User: Which surface of this Eubacteriales helix-turn-helix domain-containing protein does the binder cover?
Target: MNQKTMKALISCFVDPIDSRIIMEITEKETATAKQLAKTLTDIPQATLYRHLGKMVENNVLRVAEERPVRAVVEKVYAMASPPAQDISRLLEENQGDVYLNLFAQFSAALLREFADYAARDDINILKDGSGFSTGPIAVNLEELEELMIKIGELIAPYRTPEQAVKPGRKIHSLAIVITPPKEGGEK
Starting minibinder: GSYRVRLFSSDPELKPPAALLALLILGLVNPRRGGDGSYEAEARLDSRSGFVSYREVVEILRAAEEKVRDLEGDEFVFEYQTRNVTFRFRARRR

The predicted pose of the binder on its target:
Amino acid sequence: MNQKTMKALISCFVDPIDSRIIMEITEKETATAKQLAKTLTDIPQATLYRHLGKMVENNVLRVAEERPVRAVVEKVYAMASPPAQDISRLLEENQGDVYLNLFAQFSAALLREFADYAARDDINILKDGSGFSTGPIAVNLEELEELMIKIGELIAPYRTPEQAVKPGRKIHSLAIVITPPKEGGEK
Amino acid sequence: GSYRVRLFSSDPELKPPAALLALLILGLVNPRRGGDGSYEAEARLDSRSGFVSYREVVEILRAAEEKVRDLEGDEFVFEYQTRNVTFRFRARRR
Repeated sequence: MNQKTMKALISCFVDPIDSRIIMEITEKETATAKQLAKTLTDIPQATLYRHLGKMVENNVLRVAEERPVRAVVEKVYAMASPPAQDISRLLEENQGDVYLNLFAQFSAALLREFADYAARDDINILKDGSGFSTGPIAVNLEELEELMIKIGELIAPYRTPEQAVKPGRKIHSLAIVITPPKEGGEK
Repeated sequence: GSYRVRLFSSDPELKPPAALLALLILGLVNPRRGGDGSYEAEARLDSRSGFVSYREVVEILRAAEEKVRDLEGDEFVFEYQTRNVTFRFRARRR
């Protein structure tokens, strides 16, 4: 059955641009592209329009109003009402295609950061502090939850915005991925 | 109708998942009140790990769905708490 709009809404929350658009519109109720551009100043206007168009096409946003502005029509965006549907489908634990789609978008955002880095002329891979690796951990769900809480406590001092402007500090994206469980060597 | 949602968290990175939860829960609440309502809502999401997993989102929604079944009047108030996550939600029809 078609869960297209619900999947599209959830996918917007892992997209770094869509999620910011949604936050602005949910707090303001409505917004035009011009109003969004005034708040989201780091997003190129062409990119902003492209994301808004896709979100309307996917029924995440709706055009609530069109206003004449000089020689053109300005669109006013609002959140589309979520479809009246059985939310239990979203709550089903075995919707693997939805889960894979969310992870694919998460992964694409990380890949974009590395692609942008690789295209620069001034990189020093050994000294710029980025990296990735994978290795097994063996935990039950309670142990995993406690581990994640401890990791959050270790990270918390570095999330303070005031510290981001100190000389010599640079912004890194810290991503933590715990893969789905596999059968271990254990019985 | 339309939704206006104020989003709160001690961690700005948790405001997007708070917005997602708020919108999904309003999708449960609005149909039970005719489906054409406008709502003002507040959503607060905090996490000890600094992260909220897909499983935790689903658990919060399941709990909210159960609570919505008892909805009476023009206000919905909902709280959910685990060792990692605290979520608070309030919605009022305008």

Reply: A largely helical one, including the target's nonpolar Leu9, Phe13, Met23, Leu91 and Met148, with charged residues such as Glu29 and Arg159 in the mix. Structures and effects on binding are all computed estimates, with nothing measured. Each round is compared with the parent, the best design so far.

User: Binder Tyr3, in the first strand, grazes target Thr26, Glu29, Ser81 and Pro82. Is predicted binding enhanced by p.Tyr3Met?

Reply: No, greatly diminished. The variant has no reliable placement on the target. Those light contacts hardly explain this, though a flexible chain may substitute poorly for a flat ring.

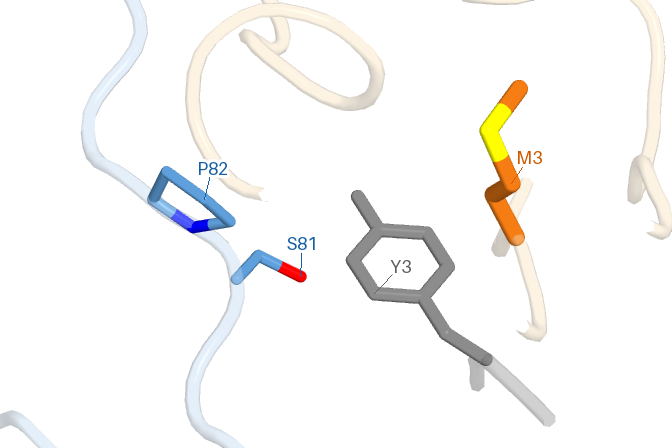
Binder p.Tyr3Met, overlaid on the parent's pose near target Ser81 and Pro82, with the old side chain gray, the new orange and target residues blue. Here and below, any dashes link polar atoms that lie close in one sampled model; the text follows the consensus of the predictions, so the two can differ.

User: Binder Arg4 forms a salt bridge with target Glu29, and Val58, in the second helix, touches target Leu91. Is p.Arg4Asn with p.Val58Trp deleterious?

Reply: Yes, severely so in the prediction, which leaves the docking uncertain. Asparagine lacks the charge and tryptophan may crowd Leu91; either could be responsible.

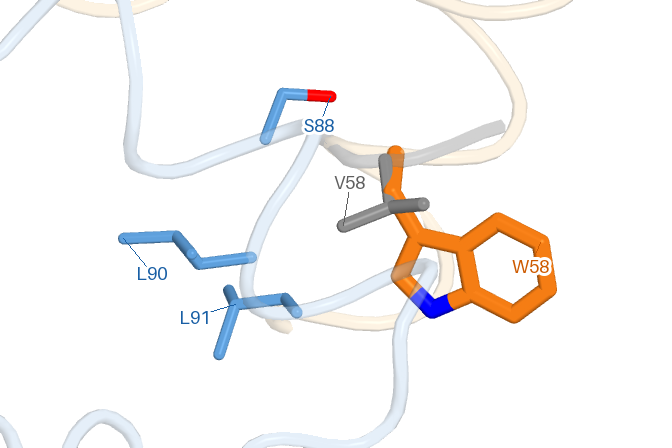
Binder p.Val58Trp with target Ser88, Leu90 and Leu91.

User: In the binder's loops, Asp11 pairs with target Arg159, and Phe51 lies against target Met148, Ile155 and Ile176. Your verdict on p.Asp11Glu with p.Phe51Leu: help, hindrance or neither?

Reply: A large predicted hindrance, with no dependable pose. Glutamate's extra length may misplace the charge, or leucine may underfill the nonpolar patch.

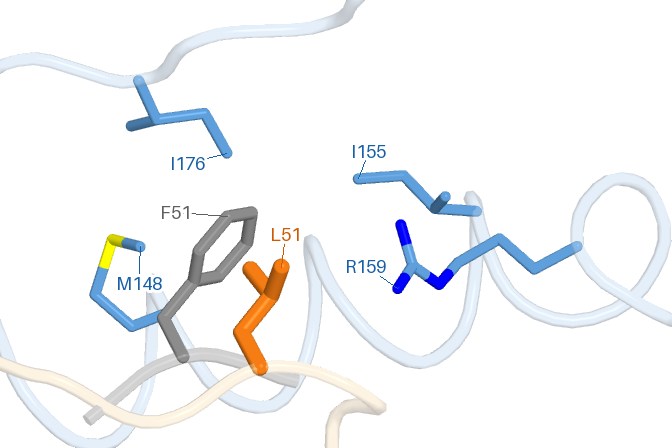
Binder p.Phe51Leu with target Met148, Ile155, Arg159 and Ile176.

User: Binder Arg62 rests on target Leu91, and Arg94 pairs with target Glu29. Does p.Arg62Glu with p.Arg94Asp enhance binding?

Reply: No, predicted binding is diminished, and the pose is unresolved. Aspartate could repel Glu29, but the two charge reversals cannot be judged separately.

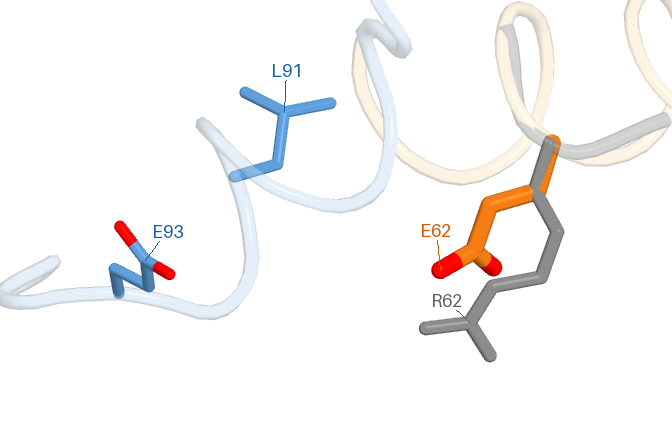
Binder p.Arg62Glu with target Leu91 and Glu93.

User: Binder loop residue Asn84 touches target Ile149. Is p.Asn84Gln deleterious?

Reply: Yes, it is predicted to be highly deleterious. No convincing complex emerges. The amide is retained, so the longer side chain may suit this loop poorly.

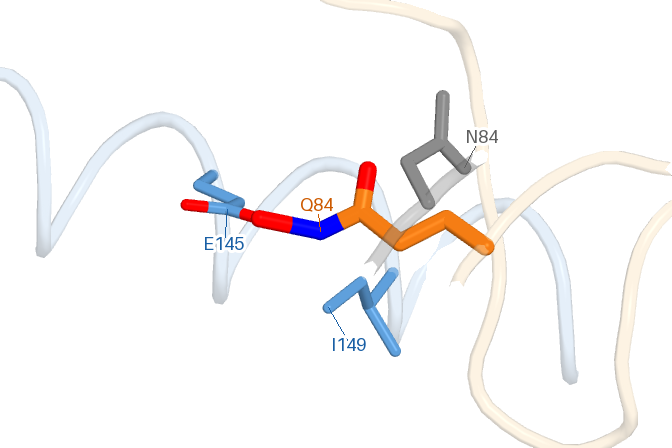
Binder p.Asn84Gln with target Glu145 and Ile149.

User: Leu24, in the binder's first helix, meets target Met6 and Leu9. Does p.Leu24Arg help, hinder or neither?

Reply: It hinders predicted binding greatly, and the placement becomes doubtful. Burying a charge among nonpolar side chains is probably costly.

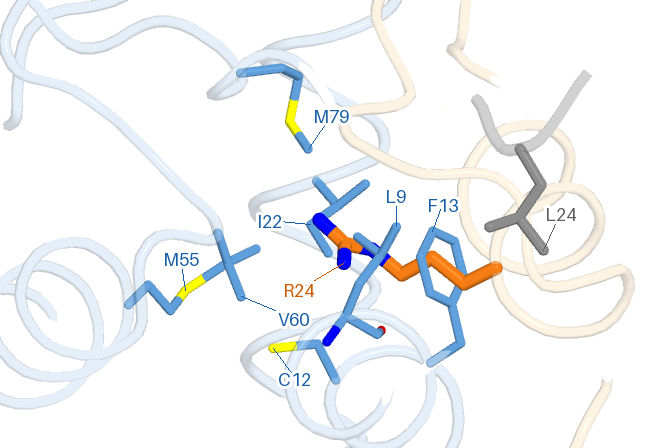
Binder p.Leu24Arg, overlaid on the parent's pose, with target residues including Leu9, Phe13 and Ile22.

User: In that helix, Pro17 skims target Phe13, while Leu20 contacts target Leu9, Ile10 and Phe13. Is binding enhanced by p.Pro17Ile with p.Leu20Val?

Reply: Yes, greatly enhanced in the prediction, and this becomes the parent. Ile17 settles against Phe13, and Val20 meets target Cys12, Phe13, Ser19 and Ile22. Binder Val5 and Pro16 gain contact with target Thr26 and Arg20, respectively, while binder Ala19 leaves Phe13. Isoleucine offers more nonpolar surface and the smaller valine may let the helix seat better, but neither can be credited alone.

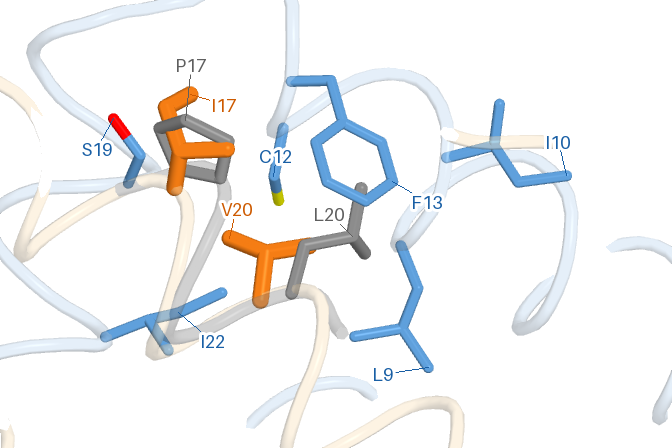
Binder p.Pro17Ile and p.Leu20Val with target Leu9, Ile10, Cys12, Phe13, Ser19 and Ile22.

User: Binder Tyr3 now rests on target Pro82. Binder Glu65, though near the like-charged target Asp86, hydrogen-bonds to target Ser88 and the Ile87 backbone. Is p.Tyr3Thr with p.Glu65Asp deleterious?

Reply: Yes, strongly, by the prediction. Thr3 only brushes target Thr26 and Glu29, while Asp65 touches target Leu91 and lacks the hydrogen bonds. Binder Leu21 and Leu24 also lose target Phe13. Both replacements may be too short for the original contacts.

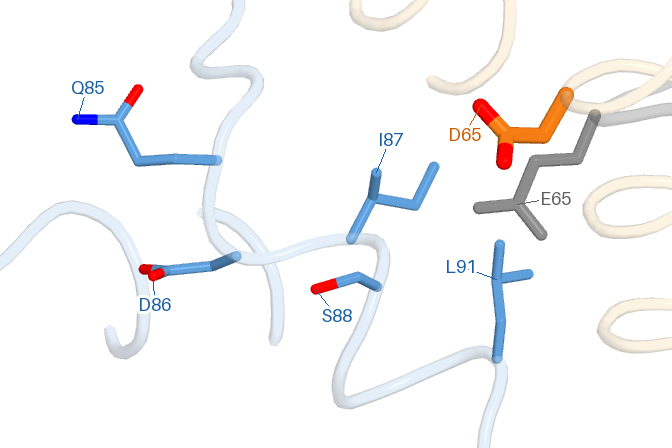
Binder p.Glu65Asp with target Gln85, Asp86, Ile87, Ser88 and Leu91.

User: Binder Leu28 and Leu61, on separate helices, both touch target Ile87. What is your verdict on p.Leu28Asn with p.Leu61Gln?

Reply: A major predicted hindrance, leaving no trustworthy pose. Polar amides probably cover isoleucine poorly, although the cost of each is unknown.

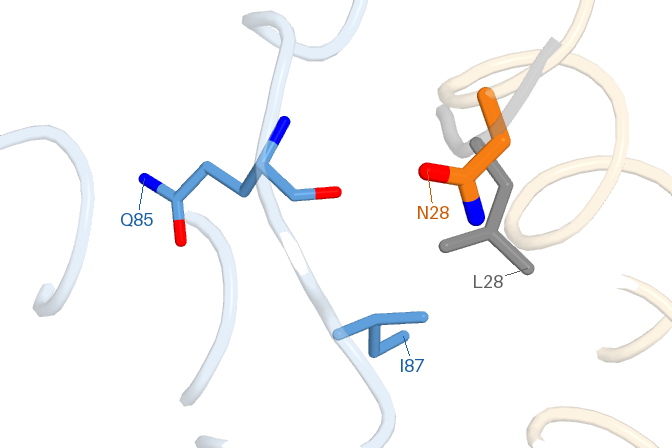
Binder p.Leu28Asn with target Gln85 and Ile87.

User: Binder Asn84 still touches target Ile149. Does p.Asn84Met enhance binding?

Reply: No, predicted binding is much diminished. Met84 reaches target Glu145 and Ile149, and binder Arg83 gains a salt bridge with Glu145. However, binder Val20, Leu21 and Leu24 lose target Ser19, Phe13 and Met6, respectively. As with glutamine, extra length may disturb the fit.

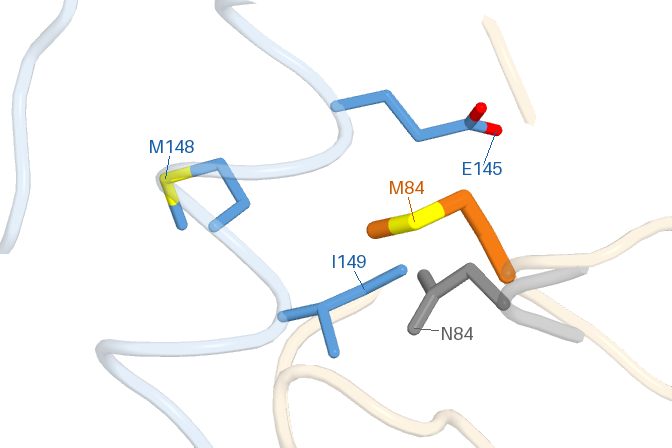
Binder p.Asn84Met with target Glu145, Met148 and Ile149.

User: Binder Leu26, in the first helix, has no lasting contact with the target. Is p.Leu26Arg deleterious?

Reply: Yes, markedly so in the prediction, with no credible docking. Interface contacts do not explain it; the leucine may support the binder's own fold.

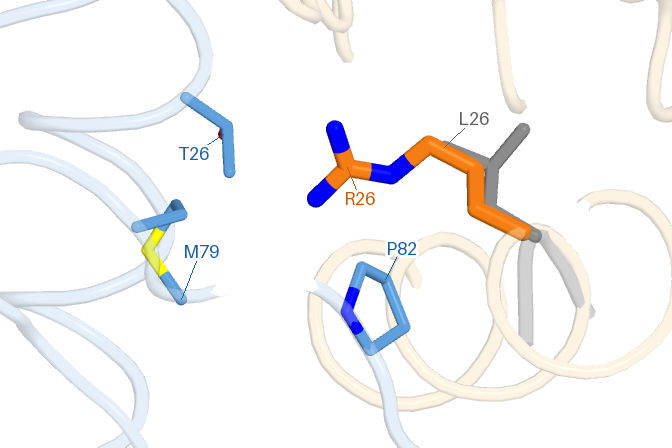
Binder p.Leu26Arg, overlaid on the parent's pose, with target Thr26, Met79 and Pro82.

User: Tyr54, in the binder's second helix, lies against target Tyr99 and Leu102. Is p.Tyr54Phe a help, a hindrance or neither?

Reply: A predicted help, and it joins the parent. Phe54 keeps those contacts and adds target Ile10, while binder Leu28 gains target Asp86. Removing the hydroxyl probably suits this nonpolar site.

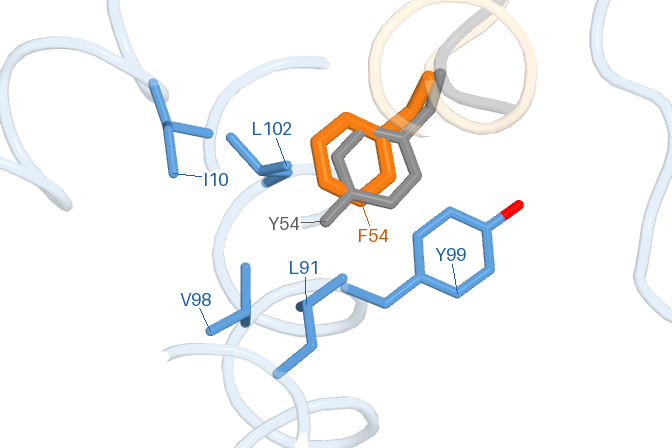
Binder p.Tyr54Phe with target Ile10, Leu91, Val98, Tyr99 and Leu102.

User: Binder Ser2, in the first strand, only grazes target Glu29. Is binding enhanced by p.Ser2Thr?

Reply: No, predicted binding is essentially unaltered, so the parent stays. Thr2 brushes target Glu29 and Arg62, and binder Asn84 loses target Ile149. This peripheral position seems to tolerate an extra methyl group.

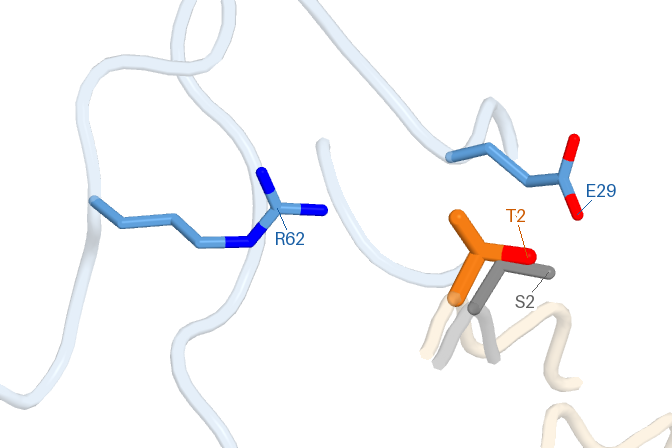
Binder p.Ser2Thr with target Glu29 and Arg62.

User: Binder Arg4 now touches target Glu29 and hydrogen-bonds to the target's Glu27 backbone. Binder Gly27 skims target Pro82, Pro83 and Ala84. Is p.Arg4His with p.Gly27Leu deleterious?

Reply: Yes, the predicted loss is large. Neither new residue holds a steady contact. Binder Gly1 loses its backbone hydrogen bond to target Arg62, and binder Tyr3 leaves target Ser81 and Pro82. Histidine may lack the reach, or leucine's bulk may displace the strand.

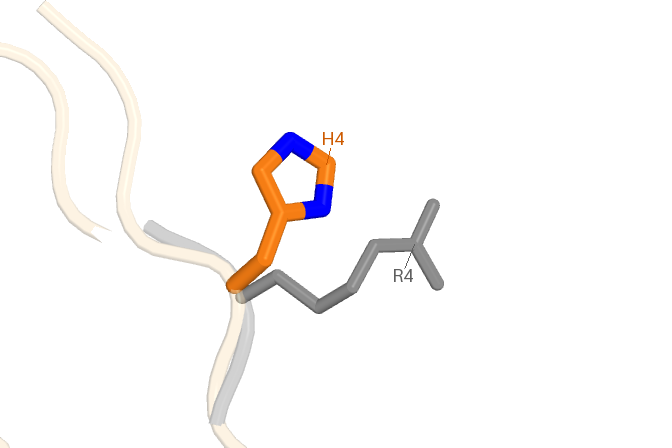
Binder p.Arg4His, with the parent overlaid on the variant's pose and no target residue near enough to draw.

User: In the parent, Tyr3 sits against target Ser81 and Pro82. What is your verdict on p.Tyr3Leu?

Reply: A large predicted hindrance. Leu3 contacts target Met79 instead. Binder Leu28 loses target Asp86, and binder Glu65 loses its hydrogen bond to the target's Ile87 backbone. Together with the methionine result, this suggests that tyrosine's ring, which can stack on proline, matters more than hydrophobicity alone.

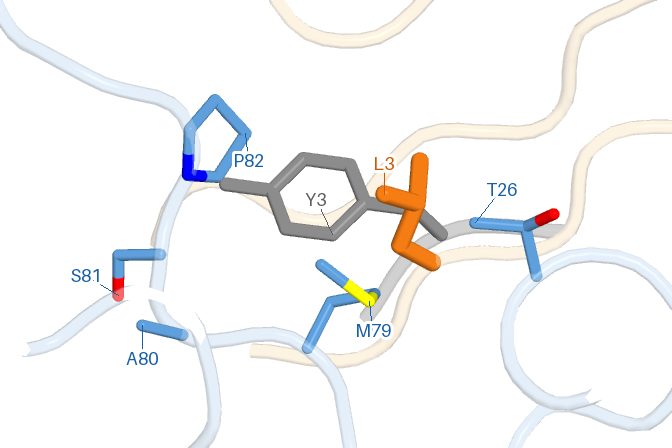
Binder p.Tyr3Leu with target Thr26, Met79, Ala80, Ser81 and Pro82.

User: Which design is best overall, and what does this target want?

Reply: The design carrying p.Pro17Ile, p.Leu20Val and p.Tyr54Phe is predicted to bind far better than the start, with a confidently modelled interface.
Final sequence: GSYRVRLFSSDPELKPIAAVLALLILGLVNPRRGGDGSYEAEARLDSRSGFVSFREVVEILRAAEEKVRDLEGDEFVFEYQTRNVTFRFRARRR

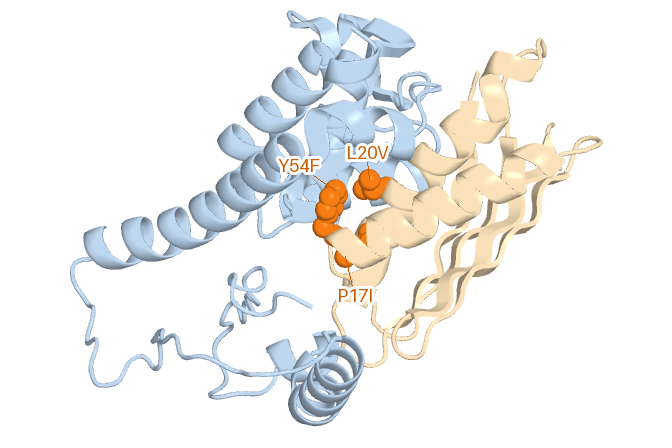
The final complex, with the target pale blue, the binder pale orange and side chains that differ from the start as orange spheres.

The predictions favor a nonpolar first helix against the target's Leu9 and Phe13 patch, with binder Ile17 and Val20 taken together and Leu24 retained. They prefer phenylalanine at binder position 54, against target Ile10, Tyr99 and Leu102, and support keeping binder Tyr3, Leu26 and the short Asn84.

Other binder contacts change only in paired substitutions, so their individual value is less certain: Phe51 near target Met148, Val58 and Leu61 on target Leu91 and Ile87, Glu65 hydrogen-bonding to target Ser88, Asp11 pairing with target Arg159, and Arg4 and Arg94 beside target Glu29.

On the binder, the predictions argue against arginine at 24 or 26, longer side chains at 84, and replacing the ring at 3 with an aliphatic chain.